Client: The target is a STAS/SEC14 domain-containing protein from Sphingomonadales.

Target sequence: MFHVDYDRFDNRLTIKVAGFWTADDVVALATEVGSKARQASAIRDDFNVVVESFDFPVQANDVADLLANIMRGGMTFTSGRTAVVVGSQLNRAQAERTLVHPRVRVFMTMEEALLWLDAPQAPVIPSAG

Starting minibinder: QSKKMAFARAVLRAFRQLIKATKKALRKAEEELEEAEEEGEDEEEIEDLKDLVKALKESLKILRRARRRFIREFLGQ

Folding the sequences together gives this model.
Amino acid sequence: MFHVDYDRFDNRLTIKVAGFWTADDVVALATEVGSKARQASAIRDDFNVVVESFDFPVQANDVADLLANIMRGGMTFTSGRTAVVVGSQLNRAQAERTLVHPRVRVFMTMEEALLWLDAPQAPVIPSAG
Amino acid sequence: QSKKMAFARAVLRAFRQLIKATKKALRKAEEELEEAEEEGEDEEEIEDLKDLVKALKESLKILRRARRRFIREFLGQ
């Protein structure tokens, strides 16, 4: 089960995932994320992403690998950041091992995730001019 | 449009790599099963290897079907 929604007021794509998945479920998600992220990018190409995975248990390795690659491919739609929120330390371990990208971080709470997404990026290096 | 195609290529590459890795794992598991049966290994080890071969075959079938579904549904075929 999944749900994907873009909120243009917060400029944030929310992805909710739950249950044990097969590759077919991953395809359904990829199709929806690809469509919604493309639509969001047409509005603003710096949208942030939050992935809510509190009811998403540790997945089989093939599903996790596909999801990691879908995440990397999806990051091409935006210059923004992606926060992944997990429900357990075991899920955190799988997510941190597979969801590797400079603009992706894994959190245990929505509060920490949203604080990171709202924080300013790296300091702008002062221009000489 | 170009972002759509870049995303699609990334997903398809992921499927291609995973299918290739699964085929390699299946061949290795089949070789290990054949060797275990020839050497008369214990029944539990042979049954575990048979279960692994079966799981890898099913995984490959699911991956190939899912890849075809992605092409159809996302690329508009």

Consultant: All structures and binding changes here are predicted and scored by computer, not measured in the lab.

Client: What does mutating the binder's Gln1 to Asp do?

Consultant: Gln1, in a loop, has no stable contact with the target. The mutation is predicted to improve binding. Asp1 forms a salt bridge with target Arg38, and pairing these charges probably helps in this setting. This variant becomes the template, the best design so far, on which further mutations are made.

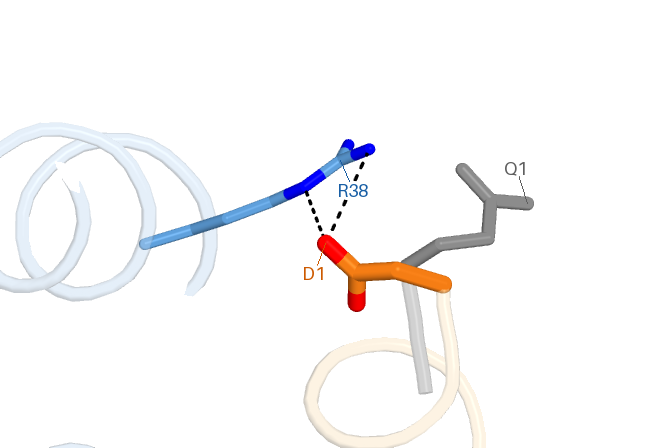
Gln1 to Asp beside target Arg38, with the old side chain gray, the new one orange and target residues blue. The close-ups each come from a single predicted structure, whose polar contacts are dashed; the description keeps to bonds found in a majority of the models.

Client: And Leu18 to Phe?

Consultant: Leu18, in the binder's first helix, rests against target Asp62 and Leu66. The predicted effect is strongly negative. Phe18 keeps only the Asp62 contact, suggesting that a large, rigid ring fits poorly here.

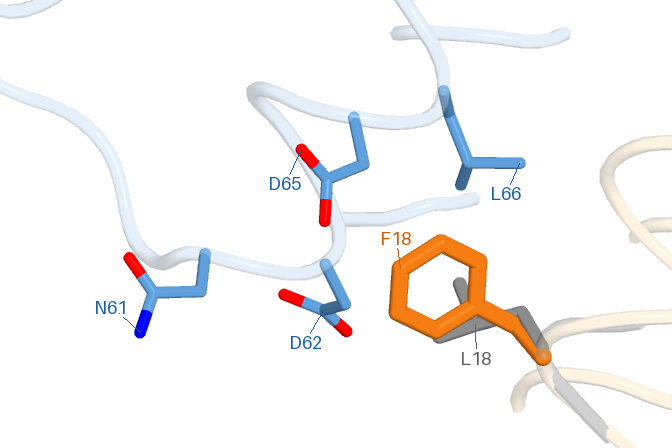
Leu18 to Phe, with target Asn61, Asp62, Asp65 and Leu66.

Client: What about Lys4 to Ile?

Consultant: Lys4, also in the first helix, lies against target Arg38, bringing two positive charges close. The variant is inferior by the score. Ile4 removes that repulsion and touches target Arg38 and Phe77, so the contacts do not explain the loss.

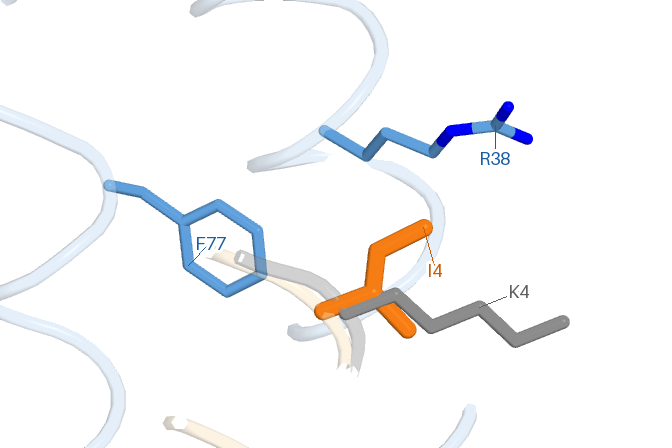
Lys4 to Ile, with target Arg38 and Phe77.

Client: How does Glu73 to Ser fare?

Consultant: Glu73, in the second helix, only grazes target Thr31. This mutation is predicted to diminish binding, even though Ser73 makes a hydrogen bond to Thr31. The cause is unclear, but an added hydrogen bond need not be a gain.

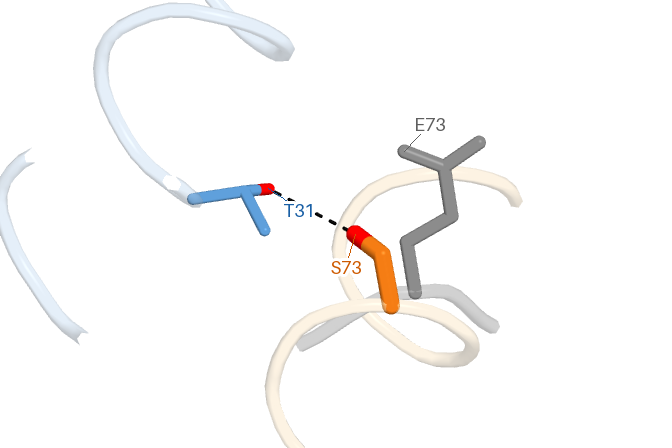
Glu73 to Ser, with target Thr31.

Client: Suppose Lys3 to Asn comes with Arg69 to Lys.

Consultant: In the first helix, Lys3 hydrogen-bonds to target Ser41 and leans on Phe77; in the second, Arg69 contacts target Val27. The pair is predicted to impair binding severely, and no reliable bound arrangement emerges. Asn may be too short to replace Lys3, but either mutation could be responsible.

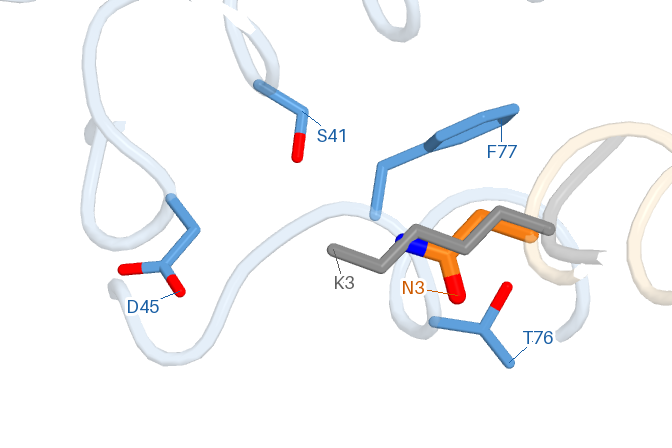
Lys3 to Asn, with target Ser41, Asp45, Thr76 and Phe77.

Client: And Leu18 to Ala with Ile62 to Thr?

Consultant: Leu18 meets target Asp62 and Leu66, while Ile62, in the second helix, skims target Ala23 and Asp24. The predicted effect is neutral, so the template stays. Ala18 just reaches Leu66, and Thr62 keeps the same faint contacts. Neither original side chain seems essential.

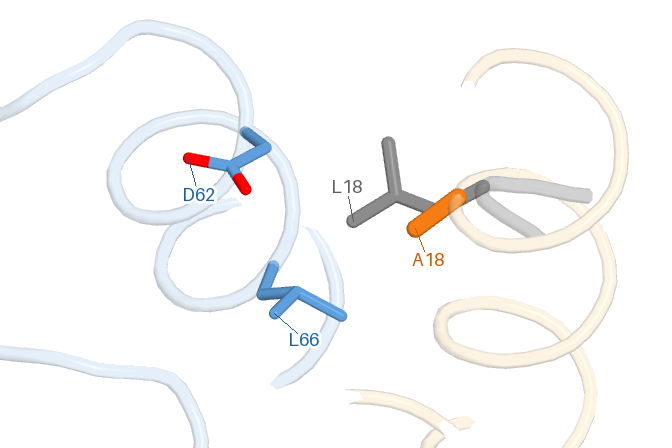
Leu18 to Ala, with target Asp62 and Leu66.

Client: What happens with Phe7 to Lys?

Consultant: Phe7, in the first helix, nestles among target Ala30, Gly34, Ile70, Gly73, Gly74 and Phe77. The variant is far inferior by the score and cannot be placed on the target with confidence. The glycines likely leave a nonpolar hollow that suits a ring, where burying a charge would be costly.

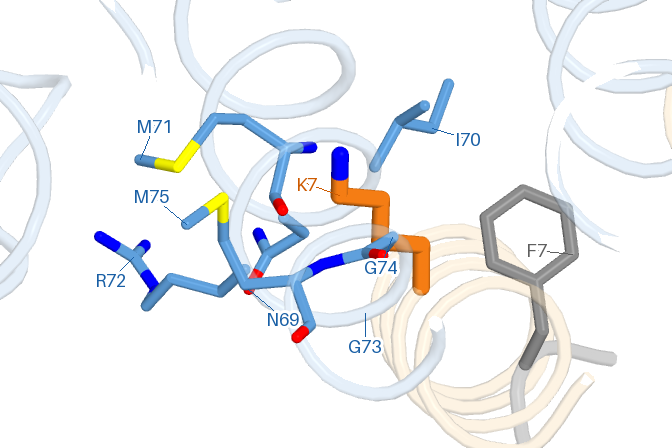
Phe7 to Lys, laid onto the template's pose, near target Ile70, Gly73 and Gly74.

Client: What of Phe7 to Ile together with Lys4 to Ile?

Consultant: Phe7 occupies that hollow, and Lys4 adjoins target Arg38. The predicted effect is sharply negative, with no dependable model of the complex. Nonpolar character alone may not replace the ring, although Ile4 is already unfavorable by itself.

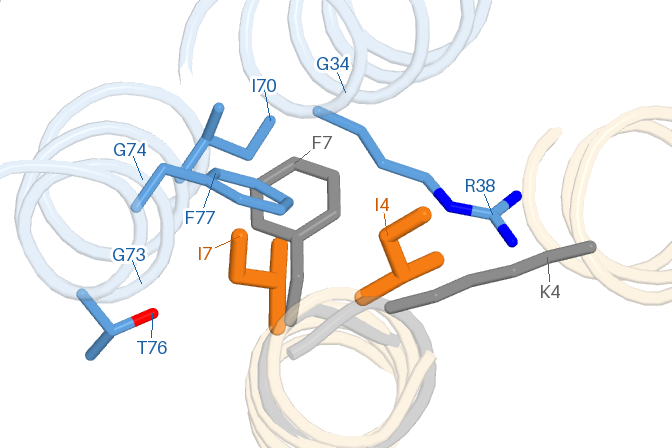
Phe7 to Ile and Lys4 to Ile, laid onto the template's pose, near target Gly34, Arg38, Ile70 and Phe77.

Client: And Phe7 to Val plus Phe74 to Ser?

Consultant: Phe74, in the second helix, covers target Thr31 and Gly34, and Phe7 shares that glycine. Together the mutations are predicted to diminish binding greatly, leaving the binder's placement uncertain. Losing both rings probably strips away much of the nonpolar contact, though their shares cannot be separated here.

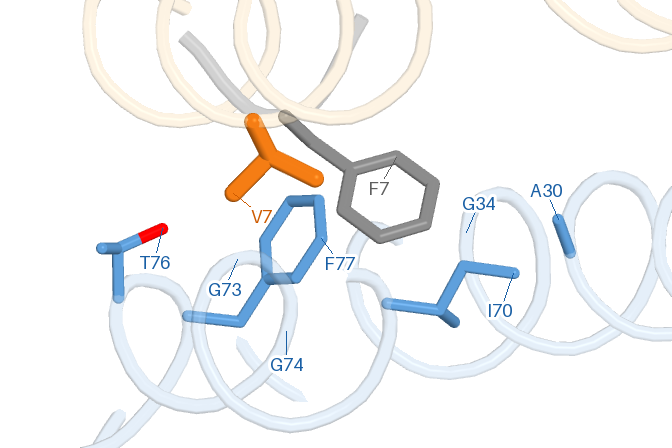
Phe7 to Val, laid onto the template's pose, near target Ala30, Gly34, Ile70 and Phe77.

Client: How about Phe74 to Tyr?

Consultant: This alters the ring lying over target Thr31 and Gly34, and it is predicted to boost binding. Tyr74 keeps both contacts, presumably because it offers the same flat face; they do not reveal why the hydroxyl helps. The template now carries Asp1 and Tyr74.

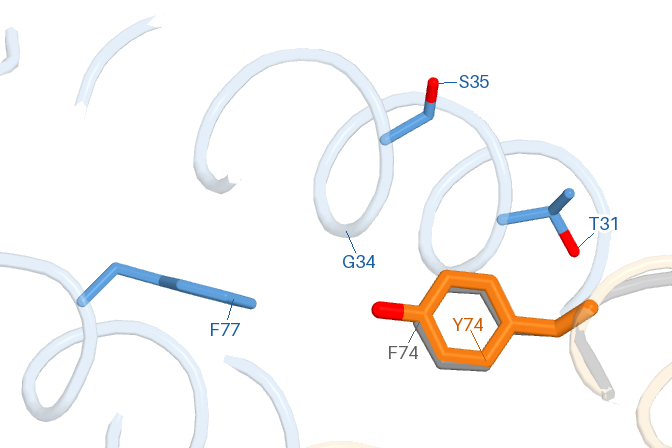
Phe74 to Tyr, with target Thr31, Gly34, Ser35 and Phe77.

Client: What does Ala66 to Val do?

Consultant: Ala66, in the second helix, sits against target Ala23. The predicted effect is negative. Val66 also reaches target Asp24 and Val27, and binder Arg69 gains a salt bridge to Asp24. Despite these additions, the branched side chain may crowd a closely fitting spot.

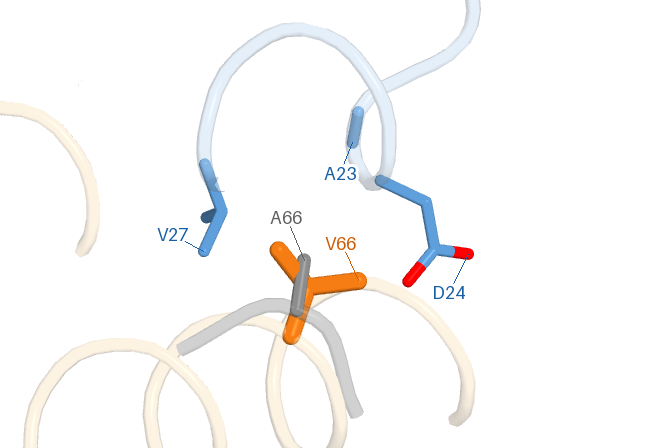
Ala66 to Val, with target Ala23, Asp24 and Val27.

Client: And Asp1 to Thr with Lys3 to Arg?

Consultant: Asp1 lies against target Arg38 in a salt bridge, and Lys3 engages target Ser41 and Phe77. By the score, this variant is much inferior. Thr1 has no lasting contact, while Arg3 keeps its partners and adds a salt bridge to target Asp45 and a hydrogen bond to the Phe77 backbone. The lost Arg38 pairing or the bulkier Arg3 might be responsible, but neither is isolated.

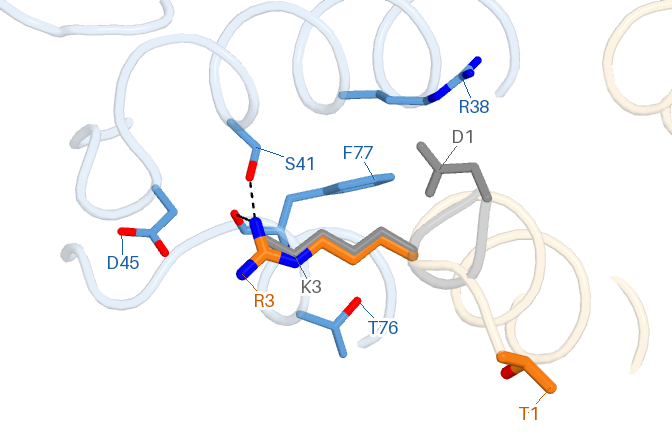
Lys3 to Arg and Asp1 to Thr, with target Arg38, Ser41, Asp45 and Phe77.

Client: What about Phe15 to Leu with Glu73 to Asp?

Consultant: Phe15, in the first helix, contacts target Val27 and Leu66, and Glu73 brushes target Thr31. The predicted effect is positive, and both mutations join the template. The new residues keep those contacts, while target Val27 now meets binder Ala66 instead of Arg69. The smaller Leu15 may let the helices settle better, though Asp73 could contribute.

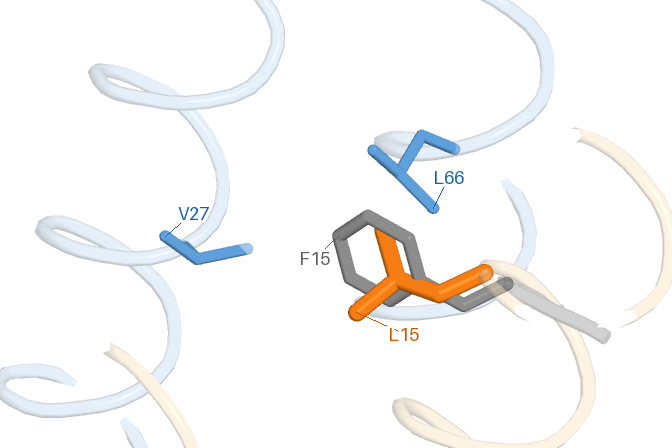
Phe15 to Leu, with target Val27 and Leu66.

Client: How do Lys4 to Thr and Arg65 to Ala fare together?

Consultant: Lys4 adjoins target Arg38, and Arg65, in the second helix, forms a salt bridge with target Asp24. Predicted binding is about unchanged, so neither is kept. Thr4 lightly touches target Arg38 and Phe77, and Ala65 loses contact. Binder Arg69 now rests against Asp24, perhaps compensating.

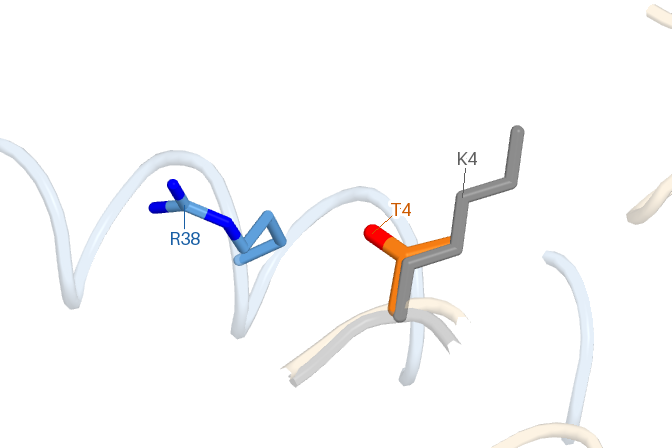
Lys4 to Thr, with target Arg38.

Client: And Leu18 to Ala alone?

Consultant: Leu18 still lies on target Asp62 and Leu66. The variant is about level with the template, which stays. Ala18 scarcely reaches Leu66, but binder Val11 and Leu63 settle against target Ala30 and Ala23, respectively, possibly offsetting the loss.

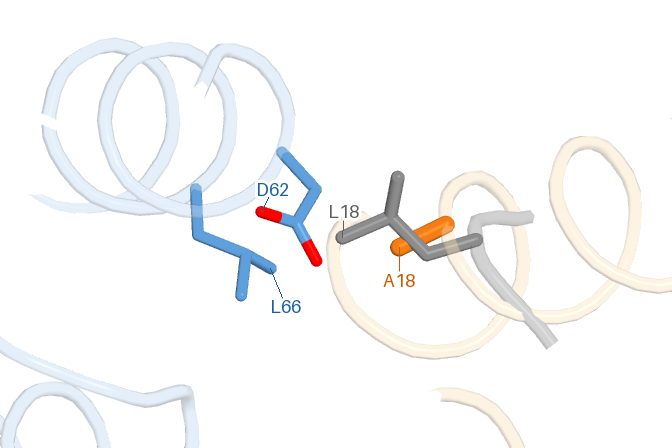
Leu18 to Ala, with target Asp62 and Leu66.

Client: How does Tyr74 to Ser fare?

Consultant: Tyr74 lies across target Thr31 and Gly34. The variant is far inferior by the score, and its position on the target is uncertain. Ser keeps a hydroxyl but lacks the ring that Phe and Tyr share, which suggests that this flat face is what matters most here.

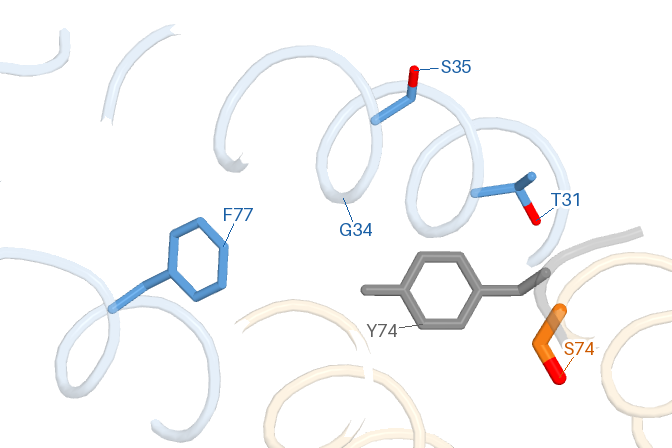
Tyr74 to Ser, with target Thr31, Gly34, Ser35 and Phe77.

Client: What if Asp1 to Ser accompanies Leu18 to Ala?

Consultant: Asp1 pairs with target Arg38, and Leu18 has the same neighbors as before. Predicted binding hardly moves, and the template is retained. Ser1 loses the salt bridge, Ala18 grazes target Leu66, and binder Ser59 gains a hydrogen bond to target Asp62. The Arg38 pairing therefore appears dispensable in this combination.

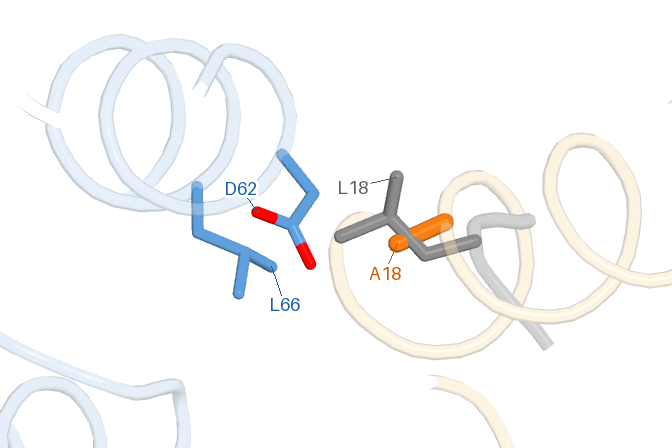
Leu18 to Ala, with target Asp62 and Leu66.

Client: What does Ala66 to Leu do?

Consultant: Ala66 now touches both Ala23 and Val27 of the target. The mutation is predicted to impair binding greatly. Leu66 also contacts target Asp24, which loses its salt bridge with binder Arg65, while binder Val11 meets target Ala30. Since Val is unfavorable and Leu more so, crowding is the likely cause.

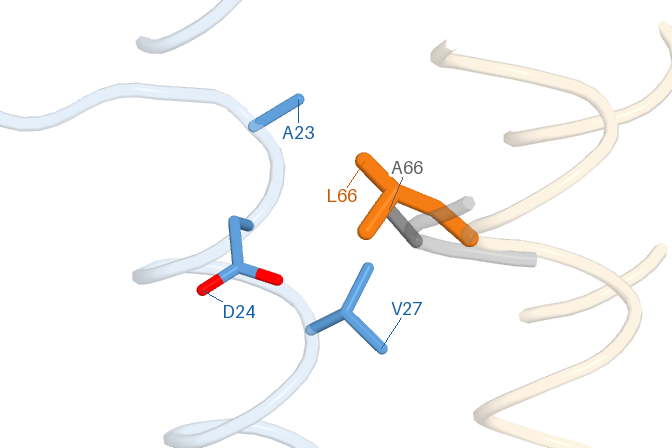
Ala66 to Leu, with target Ala23, Asp24 and Val27.

Client: And Val11 to Ala?

Consultant: Val11, in the first helix, makes only glancing contact with target Ala30 and Ile70. The predicted effect is strongly negative, with no trustworthy bound structure. Such light contacts do not explain this, though Val11 may support the packing around binder Phe7 and Leu15.

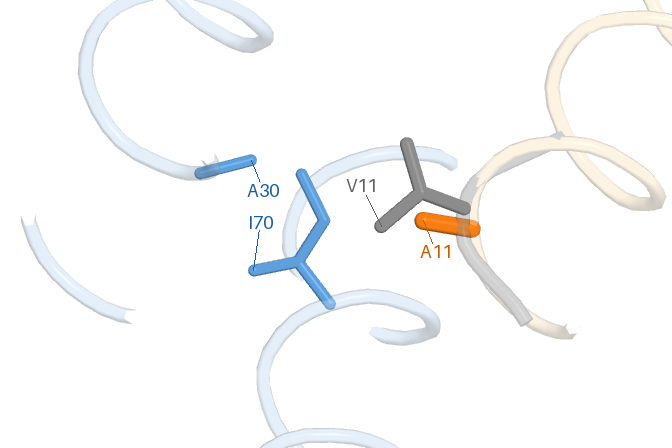
Val11 to Ala, laid onto the template's pose, near target Ala30 and Ile70.

Client: Which design ranks highest overall?

Consultant: The one combining Gln1 to Asp, Phe15 to Leu, Glu73 to Asp and Phe74 to Tyr. It is far superior to the start by the score, and its interface is predicted with confidence.

Final sequence: DSKKMAFARAVLRALRQLIKATKKALRKAEEELEEAEEEGEDEEEIEDLKDLVKALKESLKILRRARRRFIRDYLGQ

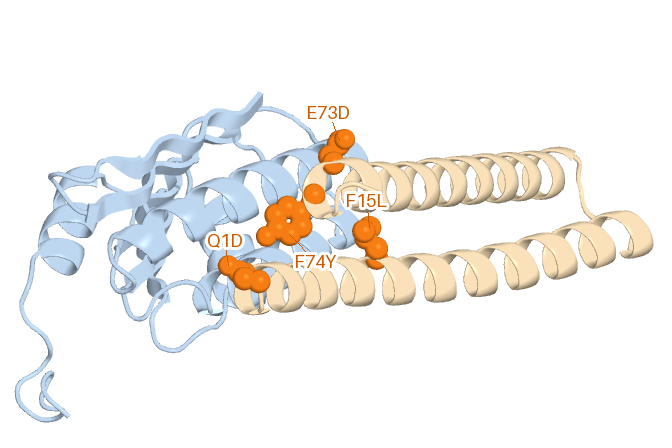
The final complex, with the target pale blue, the binder pale orange and side chains that differ from the start as orange spheres.

Client: So what does this target want from a binder?

Consultant: The predictions favor aromatic rings over the target's exposed glycines: Phe at binder position 7, and Tyr ahead of Phe at 74. Around them, they favor Val11, a small Ala66 facing target Ala23 and Val27, and Leu15, assessed only alongside Asp73. At the edges, they support keeping Lys3 by target Ser41 and Arg69 by target Asp24, though that evidence comes from paired mutations. Asp1 can help opposite target Arg38 without being essential, and position 18 accepts Leu or Ala.

They disfavor losing either ring, shrinking Val11, adding bulk at 18 or 66, and placing Ile at 4 or Ser at 73. Fit appears to matter more to predicted binding than extra contacts do.